Scientist: The binder covers a patch of strands and loops, edged by a helix, on the archaeal large ribosomal subunit protein uL6.

The target is MTVTGHLDDKVHVPKEVKVTMKGAEVTVKGPKGTVTRDFSHPKVTVTFKGDHFHVECEYPRTKEKALVGTYASHLKNMVEGANHGFEYAMKMVYSHFPMKIAVKGDRFIIENFLGEKAPRSAPILAGAKVSIKGAEVFVTGSDLEKVSQTAANIERATKIRGFDPRVFQDGIYIVEKARRPK

The starting minibinder is QPFLERLSGQEFHEFLREFARAFRRSPAEAERWARRQGASPREFRILRRIAYRRYPALRRRYARQ

This is the structural model for those sequences.
Amino acid sequence: MTVTGHLDDKVHVPKEVKVTMKGAEVTVKGPKGTVTRDFSHPKVTVTFKGDHFHVECEYPRTKEKALVGTYASHLKNMVEGANHGFEYAMKMVYSHFPMKIAVKGDRFIIENFLGEKAPRSAPILAGAKVSIKGAEVFVTGSDLEKVSQTAANIERATKIRGFDPRVFQDGIYIVEKARRPK
Amino acid sequence: QPFLERLSGQEFHEFLREFARAFRRSPAEAERWARRQGASPREFRILRRIAYRRYPALRRRYARQ
Repeated sequence: MTVTGHLDDKVHVPKEVKVTMKGAEVTVKGPKGTVTRDFSHPKVTVTFKGDHFHVECEYPRTKEKALVGTYASHLKNMVEGANHGFEYAMKMVYSHFPMKIAVKGDRFIIENFLGEKAPRSAPILAGAKVSIKGAEVFVTGSDLEKVSQTAANIERATKIRGFDPRVFQDGIYIVEKARRPK
Repeated sequence: QPFLERLSGQEFHEFLREFARAFRRSPAEAERWARRQGASPREFRILRRIAYRRYPALRRRYARQ
């Protein structure tokens, strides 16, 4: 057990990524896009000095230590996303009812799910882009939270009701998380 | 290319059905089976997540809390 009077977790920012701070609101801008997140907290402070973010807390308790780590992880993801982008890969899974899938505006549309006449849909969050290649679905963007939530929305839209789930495993499933797009 | 991405939609459906059947017997059996088919440890965790979402009773029985 380590007692620490001052905790400072550092996140390196490469030259390709530019940082703007507006109080506790952090914006990172890179070749693949811009990501903004608010880090307001009474005890945990985010600052940017030189080429590093500093996530700091004085006399942190267990919850503050965990939050410092969480904030550092968020900043790392923001930098990676702005610099290289993120991709989730999904697979259209069915037995007897081939789904018809399409992107229409800010919605992902799913027709013929388990033979249902009413289509299902999922919201595509601003900052995420969905592409369809055969039975594969890719969700990309610079903001990992928007990308991951959009993928989760699509997967959740194919929740099975009224069928034996031991027999029917139809759905659109995440098969790869948080990788750099090609 | 990762194993799960190589499967067709229908192959994946059958694989997931068999995975869930093995998982109901034991998670260790399901992991050994999936690994023999070519799934990575990361892909096993994806399959387990899917199984837990489809079968809440399995989550209650096997998930650590």

Colleague: The structures are models, so every effect on binding is a prediction too.

Scientist: Take R49I+Y55I. Binder Arg49 forms a salt bridge with target Glu155, near Lys177. Binder Tyr55 rests on target Pro165 and Arg166, hydrogen-bonding to Gln169 and Pro165's backbone.

Colleague: Predicted binding is reduced. Ile49 only grazes Lys177, and Ile55 has no lasting contact. Either loss could be responsible.

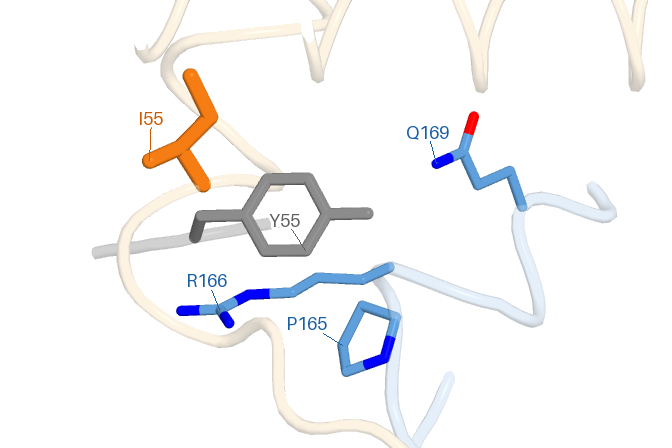
Y55I beside target Pro165, Arg166 and Gln169, with the old side chain gray, the new orange and target residues blue. Throughout, dashed lines are the polar contacts of just the one model drawn; the text counts only contacts that most of the models share.

Scientist: What about F12H+R54H? Binder Phe12 lies against target Lys91, Val93 and Val175. Binder Arg54 touches target Ile160 and hydrogen-bonds to Tyr173 and Asp170's backbone.

Colleague: It underperforms badly in silico, with no reliable placement. Histidine is more polar than phenylalanine and shorter than arginine, so either mutation might hurt.

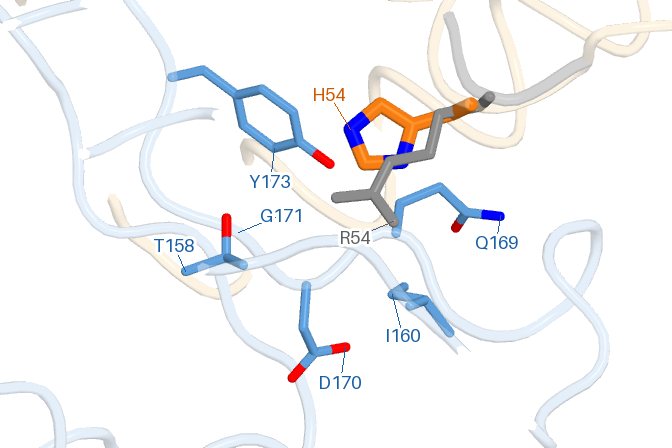
R54H overlaid on the earlier pose, near target Ile160, Asp170 and Tyr173.

Scientist: And R49M alone, at the arginine paired with target Glu155?

Colleague: The variant underperforms in silico. Met49 leans on target Lys177 but cannot form the salt bridge. Isoleucine cannot either, which suggests the charge matters.

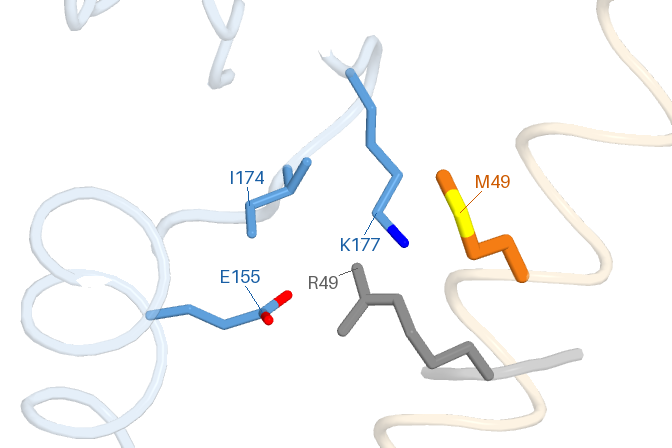
R49M with target Glu155, Ile174 and Lys177.

Scientist: Consider H13L+I50V. Binder His13 nestles among target Val93, Tyr94, Ser95, Gln169 and Asp170, hydrogen-bonding to Asp170 and Gln169's backbone. Binder Ile50 contacts target Tyr173.

Colleague: Predicted binding is greatly reduced, and the pose is uncertain. Leucine cannot make those hydrogen bonds and valine offers less surface, but their effects are inseparable here.

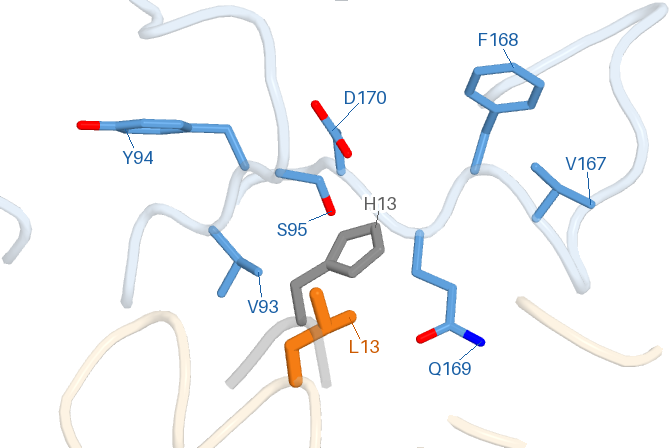
H13L among target Val93, Tyr94, Ser95, Gln169 and Asp170.

Scientist: How does L4W fare? Binder Leu4, in the opening loop, touches target Val175.

Colleague: It underperforms heavily in silico. No dependable pose emerges, so I can only guess that tryptophan is too bulky.

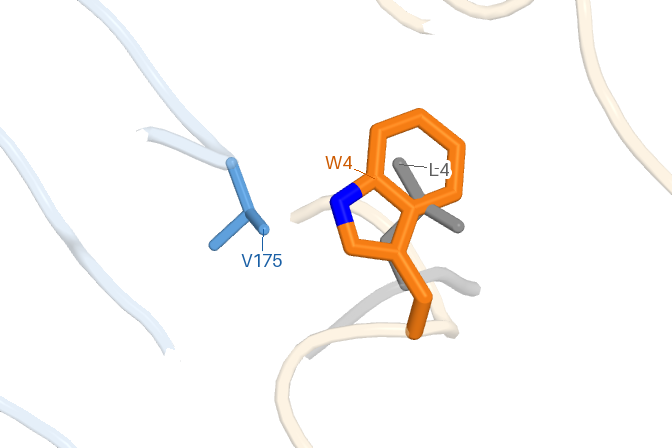
L4W overlaid on the earlier pose, beside target Val175.

Scientist: And L7F+Q10E? Binder Leu7 makes a backbone hydrogen bond with target Lys91. Binder Gln10 rests on target Tyr94 and bonds to Ser95's backbone.

Colleague: Predicted binding is sharply reduced, without a trustworthy pose. Phenylalanine might disturb the loop, or target Asp170 might repel the glutamate.

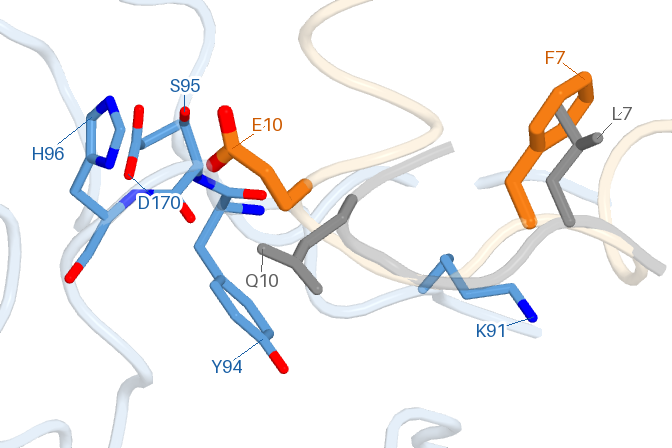
L7F+Q10E overlaid on the earlier pose, near target Lys91, Tyr94, Ser95 and Asp170.

Scientist: What of A20K+R53A? Binder Ala20 has no persistent contact. Binder Arg53 pairs with target Glu155 but sits near the positive Arg156.

Colleague: This variant outperforms the start in silico and becomes the incumbent. Lys20 hydrogen-bonds to target Gln169 and Pro165's backbone, while Ala53 stays clear of the target. Binder Arg54 leaves target Ile160 and bonds to Thr158 and Glu155's backbone. Binder Arg49 gains a bond to target Ile174's backbone, though Tyr55 loses its bond to Gln169. Either mutation could supply the benefit.

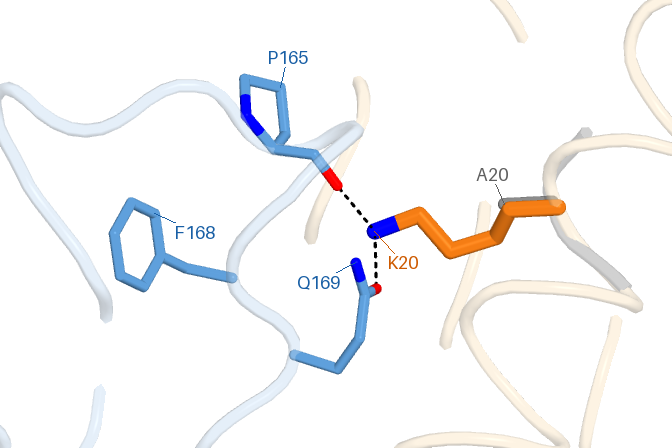
A20K with target Pro165, Phe168 and Gln169.

Scientist: Suppose A53R restores the arginine where binder Ala53 touches nothing, keeping Lys20.

Colleague: Predicted binding is reduced. The salt bridge to target Glu155 returns, but so does the proximity to Arg156, and binder Arg54 loses its new bonds. Alanine therefore helps here, probably by avoiding repulsion and letting its neighbor settle.

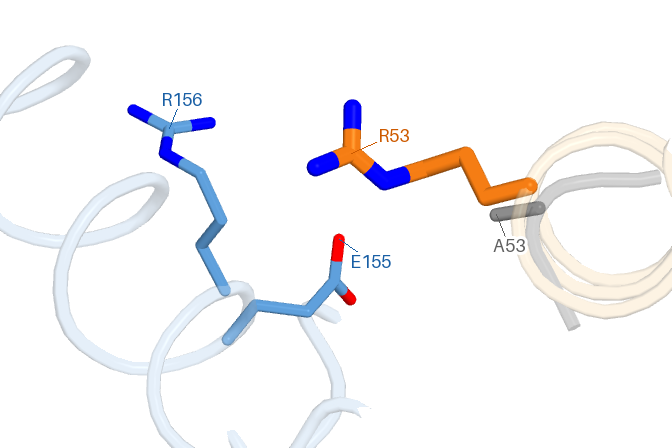
A53R with target Glu155 and Arg156.

Scientist: What does H13M do? Binder His13 still bonds to target Gln169 and Asp170.

Colleague: It underperforms the incumbent by a wide margin in silico. Met13 touches target Tyr94, Ser95 and Gln169 without hydrogen bonds. Binder Gly9 and Gln10 also lose hold of Tyr94, so histidine may anchor this end of the first helix.

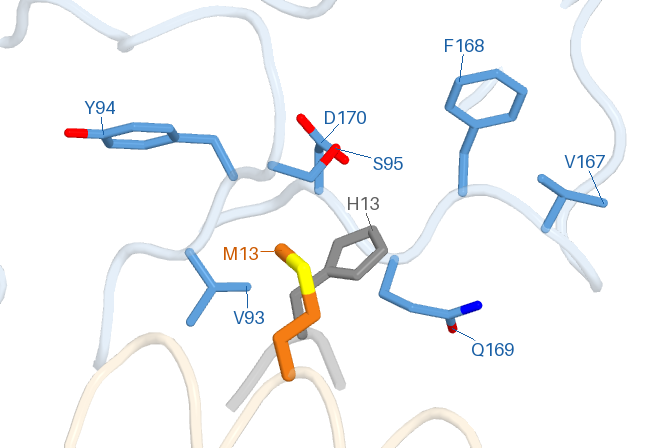
H13M among target Tyr94, Ser95, Gln169 and Asp170.

Scientist: And G9P? Binder Gly9, early in that helix, shares a backbone hydrogen bond with target Tyr94.

Colleague: Predicted binding is improved, making this the incumbent. Pro9 keeps the bond and fits against target Met92, Tyr94 and Ala135. Proline is often comfortable at a helix's start, and its rigidity and nonpolar ring plausibly outweigh the bonds that binder Gln10 and Arg54 lose to target Ser95 and Asp170.

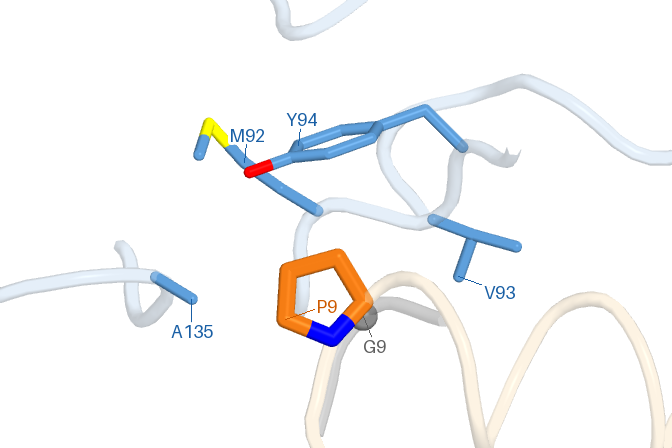
G9P with target Met92, Val93, Tyr94 and Ala135.

Scientist: With Pro9 in place, how about H13M+A53R? Binder His13 retains its bonds to target Gln169 and Asp170, and Ala53 makes no contact.

Colleague: Predicted binding is much reduced. Arg53 pairs with target Glu155, but Met13 forms no hydrogen bonds and Pro9 loses target Met92 and Tyr94. Each mutation has hurt separately, so both may contribute.

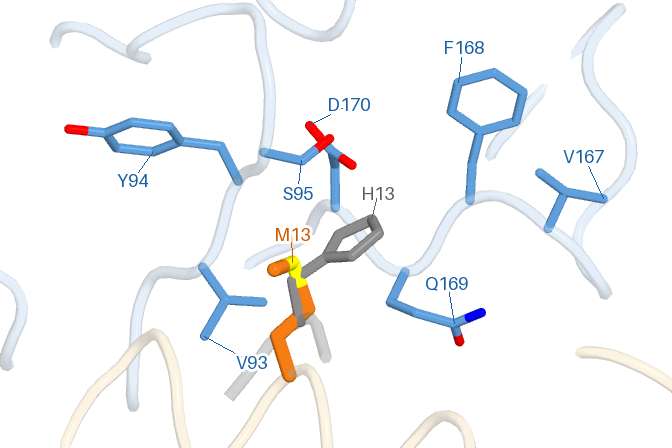
H13M near target Val93, Tyr94, Ser95 and Gln169.

Scientist: And H13M alone on this incumbent, replacing the same link to target Gln169 and Asp170?

Colleague: That underperforms in silico, less dramatically. Met13 contacts target Val93, Tyr94, Gln169 and Asp170, yet the hydrogen bonds are gone, as is Pro9's bond to Tyr94. Filling the space is apparently insufficient.

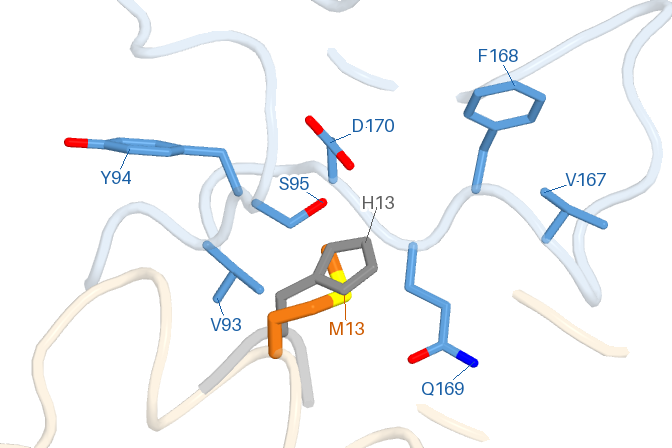
H13M with target Val93, Tyr94, Gln169 and Asp170.

Scientist: Take Q10D+I50L. Binder Gln10 now lies on target Tyr94 with a backbone hydrogen bond, and Ile50 meets target Tyr173.

Colleague: The variant underperforms severely in silico, and its placement is unresolved. A short acidic side chain at 10 or altered branching at 50 could explain it.

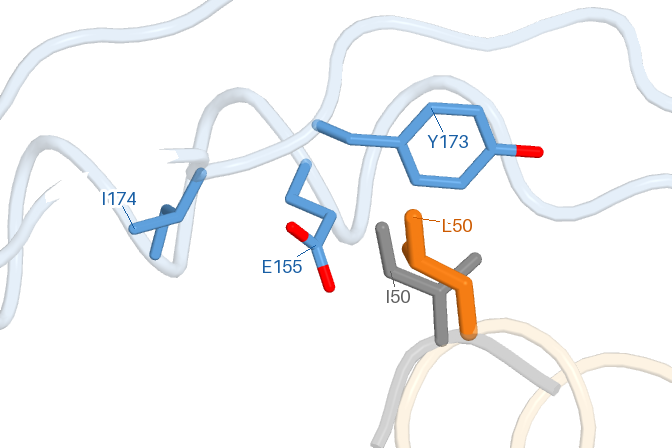
I50L overlaid on the earlier pose, near target Glu155, Tyr173 and Ile174.

Scientist: What about H13M+A51W? Binder His13 bridges target Tyr94 and Asp170, while Ala51, in the third helix, has no regular contact.

Colleague: Predicted binding is strongly reduced. Met13 loses target Gln169 and Asp170, Trp51 merely brushes Arg166, and Pro9 loses Met92 and its bond to Tyr94. The drop exceeds that for H13M alone on this incumbent, so tryptophan probably adds a cost.

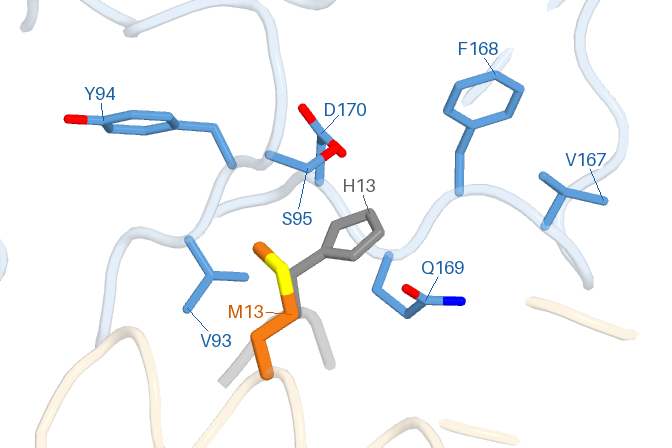
H13M beside target Val93, Tyr94 and Ser95.

Scientist: And I50L by itself, where binder Ile50 sits against target Tyr173?

Colleague: In silico it underperforms markedly, yielding no credible pose. This mutation could alone account for the Q10D+I50L result. Leucine matches isoleucine in size, so shape may matter, though the contacts do not show how.

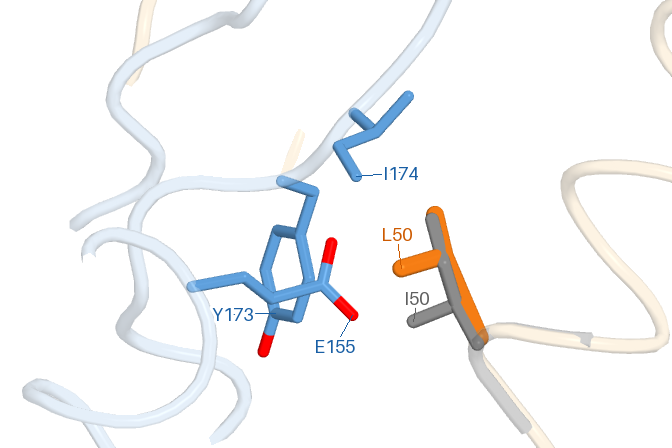
I50L overlaid on the earlier pose, beside target Tyr173 and Ile174.

Scientist: Which design is best overall?

Colleague: G9P+A20K+R53A, which far outperforms the start in silico and has a confidently modeled interface.

Its sequence is QPFLERLSPQEFHEFLREFKRAFRRSPAEAERWARRQGASPREFRILRRIAYARYPALRRRYARQ

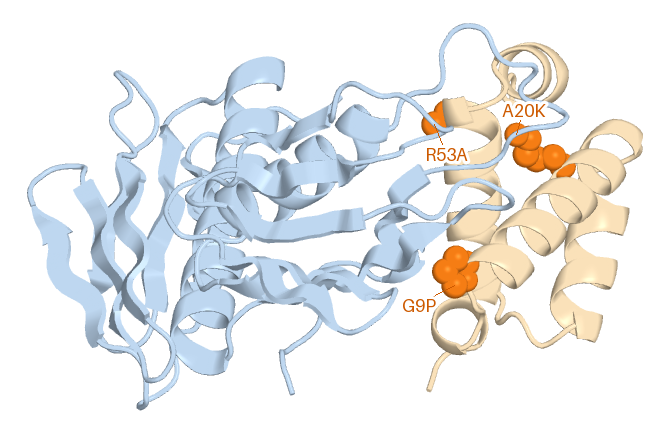
The final complex, with the target pale blue, the binder pale orange and the side chains changed by G9P+A20K+R53A as orange spheres.

Scientist: What does this target want from a binder?

Colleague: The predictions favor proline at binder position 9 against target Met92 and Tyr94, and a hydrogen-bonding histidine at 13 reaching Gln169 and Asp170. They favor leucine at 4 on Val175, isoleucine at 50 on Tyr173, arginine at 49 for Glu155, and alanine at 53.

Binder Phe12 supplies nonpolar contact, Gln10 and Tyr55 rest on target loops, and Lys20 and Arg54 add hydrogen bonds. These seem worth keeping, though none is tested alone.

The predictions argue against nonpolar replacements at 13 or 49, tryptophan at 4 and probably 51, arginine at 53 near target Arg156, and even a change as modest as leucine at 50.